Designing a minibinder against a BlaI/MecI/CopY family regulator

The chemical problem at this site was to cover a long helical surface on which hydrophobic side chains lay among charged ones. A binder had to bury the former without stranding the latter away from water or a partner. The target was a BlaI/MecI/CopY family transcriptional regulator from a Bacteroidaceae bacterium.

Target sequence: MNNNKIMKALTKAEMEVMNVLWDVSQALTVHEIVAQYPEPQPAYTTVGTFLKILEAKGYVEHHRKDVTGRTFYYSPMLTREKYTTQVLNDVKNTLFGNSAKRFCSFLIQNEELSESDLKEILTLIHNS

Starting 90-residue binder: SLAQRLNAKLFSYLGKQLKKQGEKESAKETKKFVSYLRKVLKSKDKDSPETIEEVEKRLFSVLDFIAKNNPKYEAISEHLKQLFYVLSNQ

Structure prediction before any mutation:
């Protein structure tokens, strides 16, 4: 059996929440997450719903600052780099038969990617 | 942008695989998207918010079409949507 885990898909709205969490280096409350949005900002309850979904998908965890506190603080369970690496690996697995060599050869063979683009992508694949 | 450039390469490859597998209409729609995206990459407004939104709309439309025509492409279609999201938010 293949040991690679298939990641659960994120909607655009769920990805927006993840980008807020990845952009800030500390755990945030729902209100602090809403405060990071450009106008128009989502409702507090809408972001709360997305956080519950993201927890169920394994992307977000919560904790309380104090044992008796009632306010949840949310943080991502994986870095943006790790998520991006896993997405690139999923593409490699589904389009290139889990062949790093074929995927890397494919990336190199075309003018559409700059040298810096290639280095960025290859670094993500290599570090996974 | 990297998202646009990488998607042009990936969709060109996907189109060839779809054609090889007998998915002629999906391959045709994929080829149309690649042609569109290559024109965008040559344009002055390739990185404008309006252009990026139009690219997303067309990309997702083609991926939805591919997945509807054959469920075996649902995973590939979803992975390519996720890739677009992560690369477009840099």
């Amino acid at each position: 059996m293949n040991n690679n885990k298939i990641m659960k898909a994120l909607t655009k709205a769920e990805m927006e929440v993840m980008n807020v969490l990845w952009d800030v280096s500390q755990a945030l409350t729902v209100h602090e997450i809403v405060a990071q949005y450009p106008e128009p900002q989502p409702a507090y309850t809408t972001v709360g719903t997305f956080l519950k979904i993201l927890e169920a998908k394994g992307y977000v965890e919560h904790h309380r600052k104090d044992v008796t506190g009632r306010t949840f603080y949310y943080s991502p369970m994986l870095t943006r780099e790790k998520y991006t690496t896993q997405v690139l690996n999923d593409v490699k697995n589904t389009l290139f038969g889990n062949s790093a060599k074929r995927f890397c050869s494919f990336l190199i063979q075309n003018e559409e990617l700059s040298e810096s683009d290639l280095k960025e992508i290859l670094t993500l694949i290599h570090n996974s | 942008s990297l998202a646009q450039r990488l998607n042009a390469k990936l969709f060109s490859y996907l189109g060839k695989q779809l054609k090889k597998q007998g998915e002629k209409e999906s391959a045709k729609e994929t080829k149309k998207f690649v042609s569109y995206l290559r024109k965008v990459l040559k344009s002055k407004d390739k990185d404008s918010p309006e252009t990026i939104e139009e690219v997303e709309k067309r990309l997702f439309s083609v991926l939805d079409f591919i997945a509807k025509n054959n469920p075996k492409y649902e995973a590939i279609s979803e992975h390519l949507k996720q890739l677009f999201y992560v690369l477009s938010n840099q």

All structures were models, and the effect of each change on binding was calculated, never measured. The binder met the target mainly through helices 1 and 4. Each step mutated the best design so far, the incumbent, and was compared with it. Mutations always refer to the binder, and target residues are identified as such.

The first step was Y13P/Y85D. Y13, in helix 1, lay against target L95, F96 and F106 and hydrogen-bonded to the L95 backbone, while Y85, in helix 4, rested on target K12 and M15. Predicted affinity was far lower. P13 lost target L95, D85 lost target K12, and binder L10 drew away from target F106. Proline probably disturbed helix 1, though the aspartate may have shared the blame.

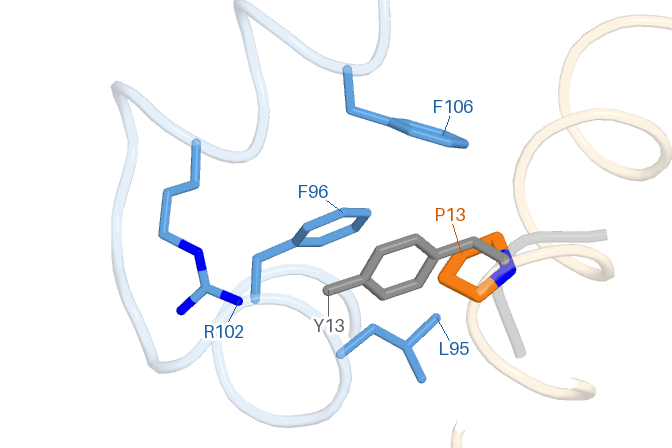
Y13P beside target L95, F96, R102 and F106, with the old side chain gray, the new one orange and target residues blue. Each close-up shows one of several predicted models, with close polar atoms joined by dashes; the text follows the consensus of the predictions, so the two can differ.

E56L/I76A altered a helix 3 glutamate that formed a salt bridge with target K12 and a helix 4 isoleucine that sat on target T94 and L95. The variant ranked far lower, and no reliable complex emerged. Removing a charge pair and shrinking a hydrophobic contact could each have contributed.

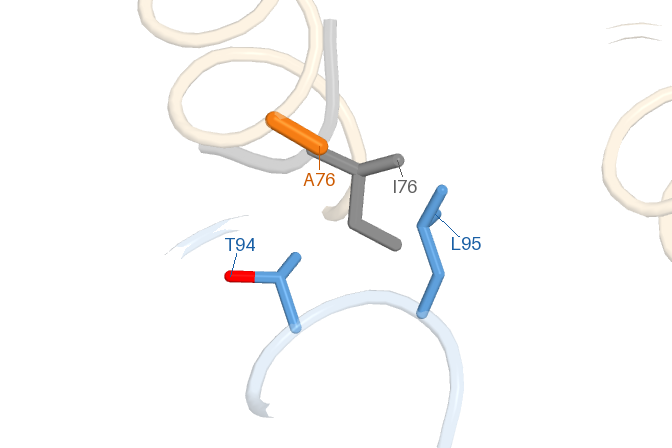
I76A with target T94 and L95.

Q90H changed the binder's terminal residue, which had no consistent target contact. Predicted binding was essentially unchanged, and the starting design stayed the incumbent. The histidine only grazed target E120, presumably too little to matter.

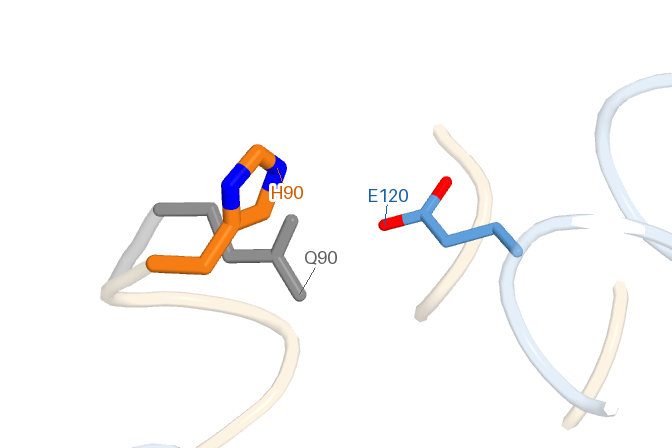
Q90H near target E120.

L6A/L14K replaced two helix 1 leucines: L6 lay against target I121, and L14 just reached target L95. Computed binding went down steeply, with no dependable placement of the binder. Alanine may have left a cavity, or lysine may have brought charge into a nonpolar spot.

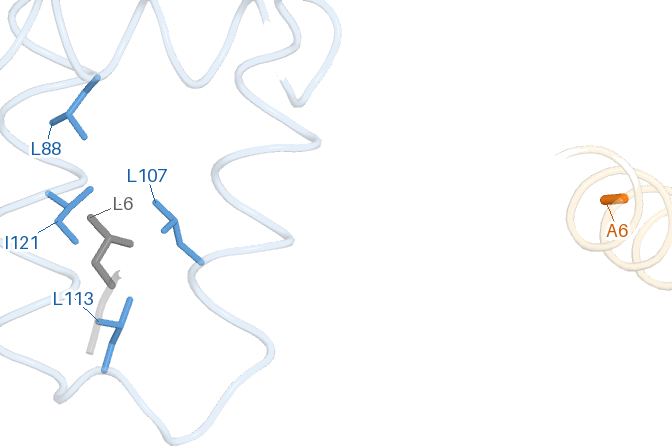
L6A overlaid on the incumbent's pose, with target L88, L107, L113 and I121.

Q82V exchanged a helix 4 glutamine that contacted target A9 and V87. The design was predicted to bind much more weakly. Valine touched target M15, Y83 and V87 but no longer A9. Nonpolar contacts evidently were not enough, perhaps because this short, branched residue lacked glutamine's reach and polar tip and was less suited to a helix.

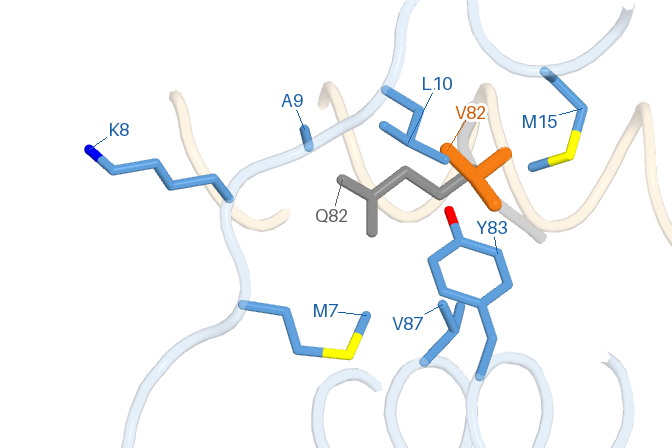
Q82V among target A9, L10, M15, Y83 and V87.

L10F enlarged a helix 1 residue that nestled against target V91, F96 and F106. It ranked far below the incumbent and yielded no trustworthy pose. Both side chains are hydrophobic, so the likely problem was shape, with a rigid ring failing to fit the space that leucine filled.

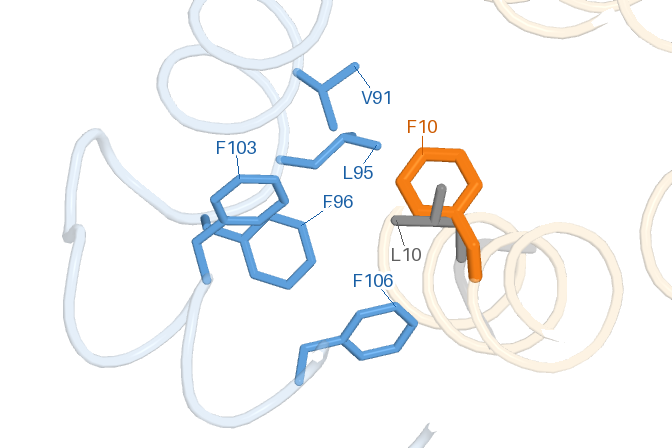
L10F among target V91, L95, F96, F103 and F106.

E56R/E78G reversed the charge that paired with target K12 and removed a helix 4 side chain that touched target A9. Predicted affinity stayed about level, and neither mutation was kept. R56 put positive charge near that lysine, G78 had no steady contact, and binder N89 lost its packing against target N19. The salt bridge thus seemed dispensable, which cast suspicion on I76A in the earlier pair without proving it responsible.

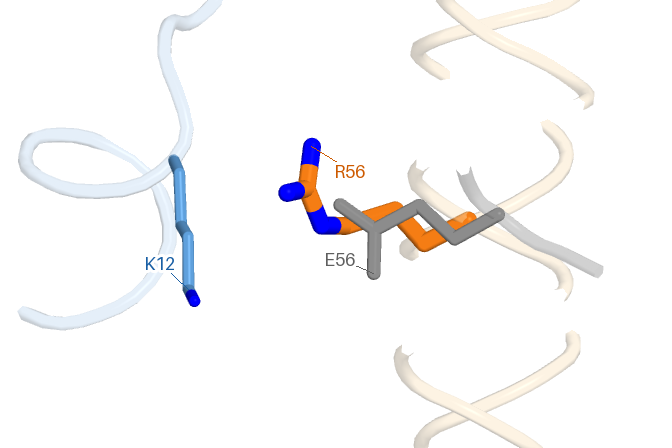
E56R beside target K12.

L14N made a polar substitution at the leucine that brushed target L95. Predicted binding was sharply reduced, and the binder found no well-defined position. So small a contact did not explain the result. L14 may have supported the binder's own fold, which would also fit the loss seen with L6A/L14K.

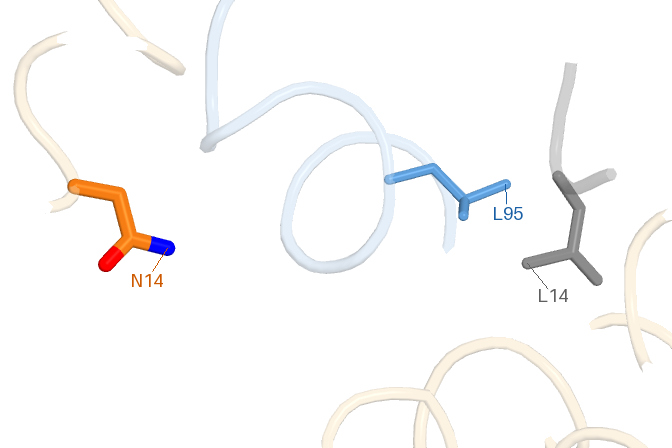
L14N overlaid on the incumbent's pose, with target L95.

H79Q changed a helix 4 histidine that leaned on target D90. The variant was predicted to bind more tightly and became the incumbent. Glutamine held that contact and added a hydrogen bond to target T94, although binder L10 lost touch with target F96. The flexible side chain probably reached the threonine more readily than the ring could.

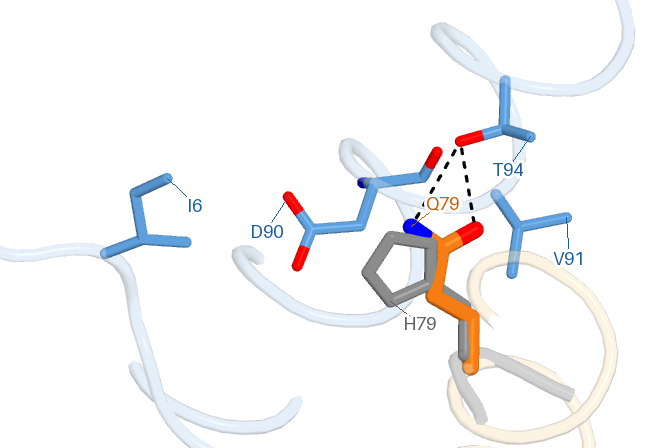
H79Q with target D90, V91 and T94.

Q79E then turned that amide, which touched target D90 and bonded to T94, into an acid. The ranking hardly moved, and Q79 stayed. Glutamate preserved both interactions despite bringing like charge close to the aspartate, suggesting that shape and hydrogen bonding counted for more than charge here.

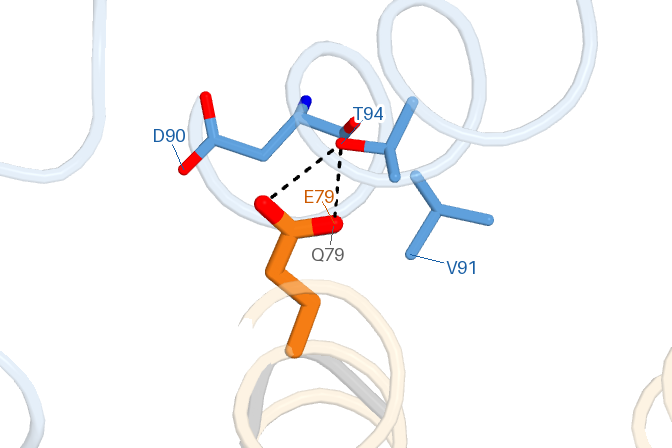
Q79E with target D90, V91 and T94.

Y13M/E78V replaced the tyrosine on target L95, F96 and F106, along with the glutamate on target A9. Computed binding held about steady, so the incumbent remained. Methionine still covered both phenylalanines but lost the packing and hydrogen bond to L95, while valine scarcely reached A9. Position 13 apparently could manage with a sizeable nonpolar side chain that had no ring.

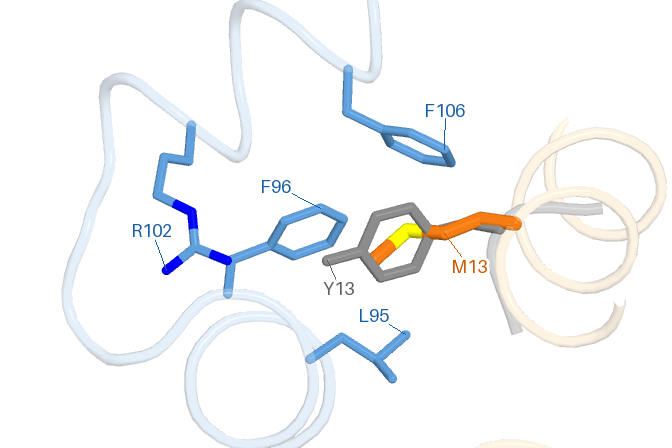
Y13M with target L95, F96, R102 and F106.

V86Q substituted a helix 4 valine seated on target Y83 and T84. Predicted affinity was lower. Glutamine touched the same residues, so the contacts alone did not explain the decline. A compact hydrophobic group may have been easier to bury there than an amide.

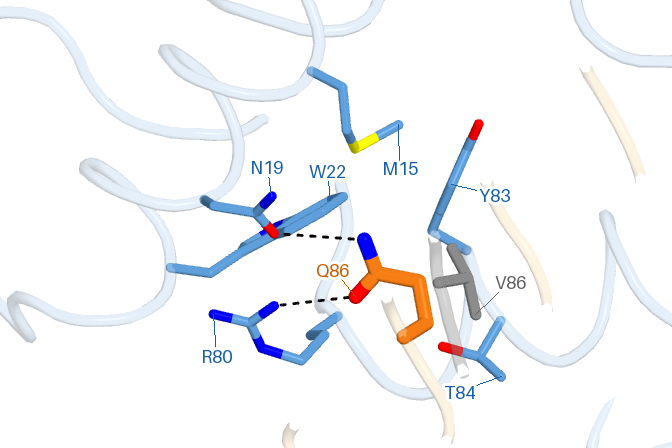
V86Q near target M15, R80, Y83 and T84.

Y13F removed only the hydroxyl of the tyrosine that bonded to the backbone of target L95 and packed against L95, F96 and F106. It ranked alongside the incumbent and was not adopted. The ring kept its packing without the hydrogen bond. As with methionine, nonpolar coverage appeared to be what mattered.

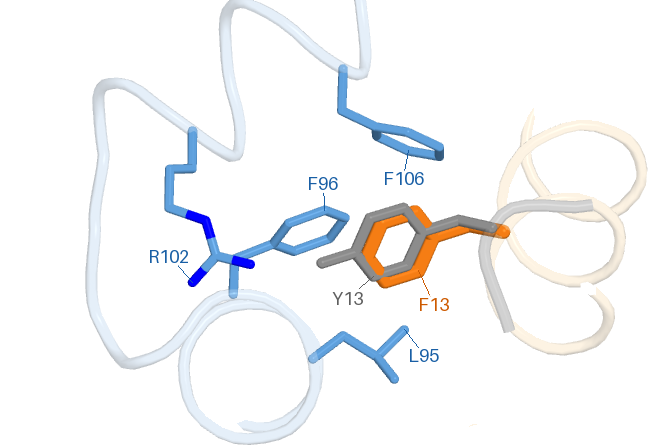
Y13F with target L95, F96, R102 and F106.

L10A/E78P shortened the leucine now touching target V91 and F106 and put proline in place of the glutamate on target A9. Computed binding fell a long way, and no credible complex was obtained. An underfilled pocket and a distorted helix 4 were both plausible. The apparent tolerance of glycine and valine at 78 did not clear proline, which cannot donate a helical backbone hydrogen bond.

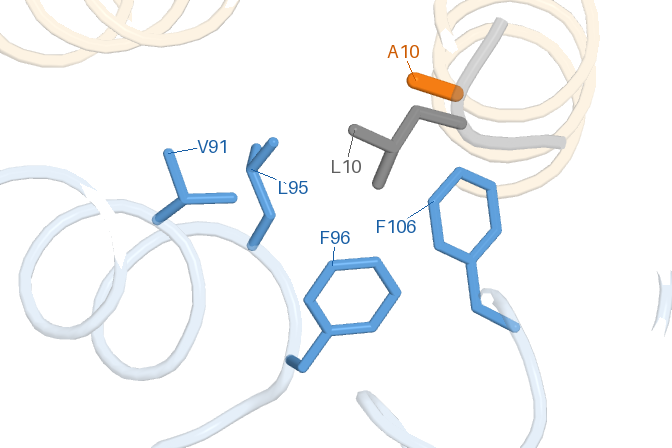
L10A among target V91, L95, F96 and F106.

L83E introduced an acid where a helix 4 leucine lay against target V87 and L88. The variant was predicted to bind far more weakly, and its placement was uncertain. Burying a carboxylate against these aliphatic residues would probably have cost it its water with no partner in return.

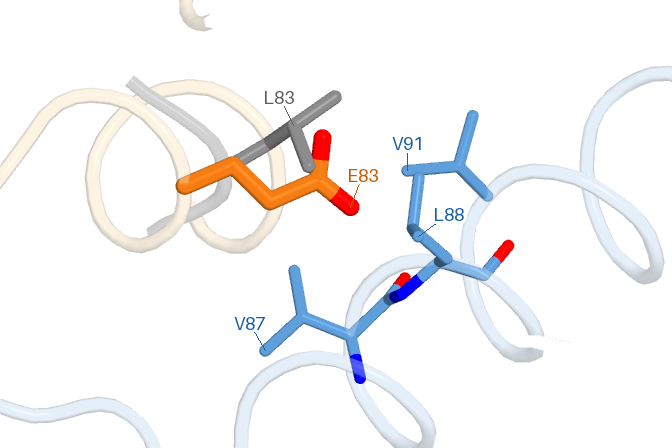
L83E overlaid on the incumbent's pose, with target V87, L88 and V91.

Y85Q replaced a tyrosine that, in this incumbent, contacted target T11, K12 and M15 and hydrogen-bonded to the K12 backbone. Predicted binding was about the same, and tyrosine was retained. Glutamine touched only M15, and binder Q82 lost its hydrogen bonds to the target's L10 backbone and Y83. These interactions seemed individually modest or replaceable. The ring's dispensability also pointed toward proline in Y13P/Y85D, although aspartate was never tested alone.

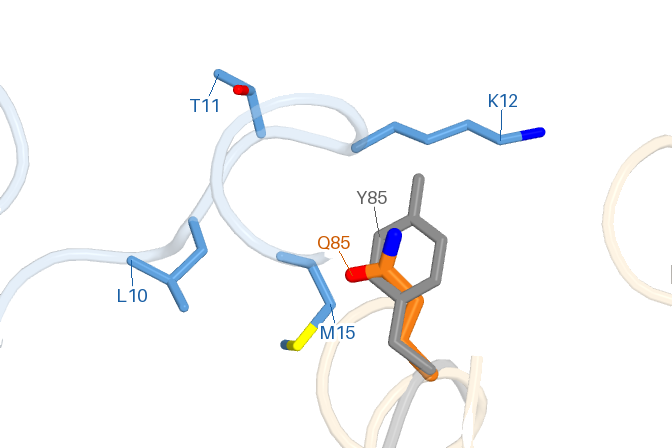
Y85Q with target L10, T11, K12 and M15.

L2M/N89H changed both ends of the binder. L2, in helix 1, rested on target D117, E120 and I121, while N89, in the terminal loop, by now only skimmed target N19 and R80. Predicted binding was improved, and both mutations entered the incumbent. Each new residue kept its predecessor's partners. Binder L6 gained target L113 and binder Q82 gained target M15, while Q82 stopped packing on target L10 and binder K9 lost a salt bridge to target E112. A subtle reseating may have helped, but neither mutation could be credited alone.

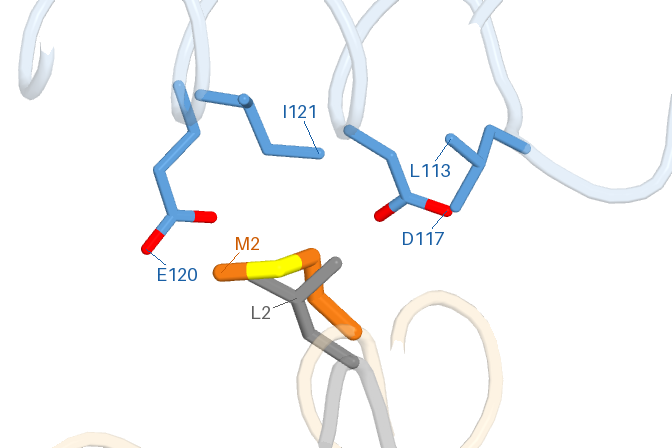
L2M with target L113, D117, E120 and I121.

Q79E was tried on this new background, where the glutamine still touched target D90 and bonded to T94. Predicted affinity was again comparable, and Q79 remained. Glutamate kept both interactions beside the like-charged aspartate, and binder H89 gained a backbone hydrogen bond to target R80. The repeat supported the view that either amide or acid could serve.

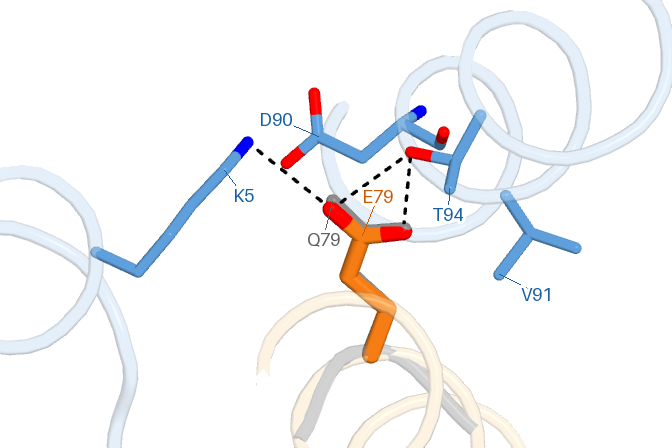
Q79E with target K5, D90, V91 and T94.

M2Y put an aromatic ring in place of the methionine on target D117, E120 and I121. The design ranked lower. Tyrosine had the same partners, leaving the cause unclear, though it may have conformed to this surface less well than leucine or methionine.

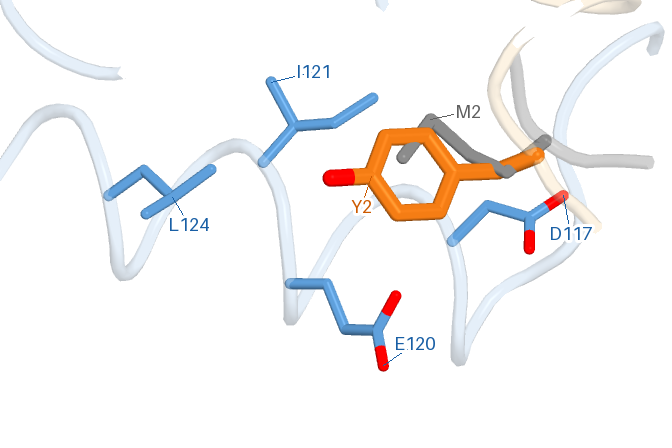
M2Y with target D117, E120, I121 and L124.

The best design overall was therefore L2M/H79Q/N89H. It ranked far above the starting design, and its interface was predicted with confidence.

Final sequence: SMAQRLNAKLFSYLGKQLKKQGEKESAKETKKFVSYLRKVLKSKDKDSPETIEEVEKRLFSVLDFIAKNNPKYEAISEQLKQLFYVLSHQ

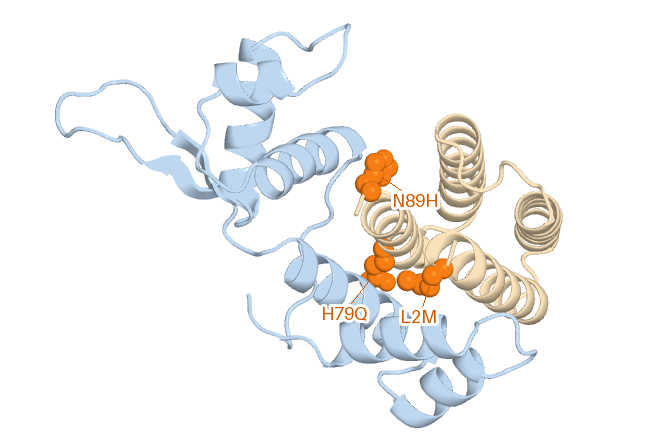
The final complex, with the target pale blue, the binder pale orange and side chains that differ from the start as orange spheres.

For this target, the predictions favored a closely fitted hydrophobic center with polar residues at selected sites. Binder L10, against target V91 and F106, and L83, against target V87 and L88, were best left as leucines. V86 was preferred to glutamine on target Y83 and T84, and L14 was worth preserving despite its slight contact. L6 and I76 also looked worth keeping, though both were changed only in pairs. Over target F96 and F106, position 13 accepted tyrosine, phenylalanine or methionine, while position 2 favored a flexible nonpolar chain over tyrosine.

Among polar positions, the predictions favored glutamine or glutamate at 79 to reach target T94, and glutamine over valine at 82. Binder R5 and R38 formed salt bridges with target D117 and E112, and binder K9 bonded to the target backbone at F106 and Q109, but none was tested. Positions 56, 78, 85 and 90 offered some latitude. The changes to avoid were extra bulk at 10, polar or charged groups at 14, 83 and 86, and probably smaller side chains in the hydrophobic center or proline in either binding helix.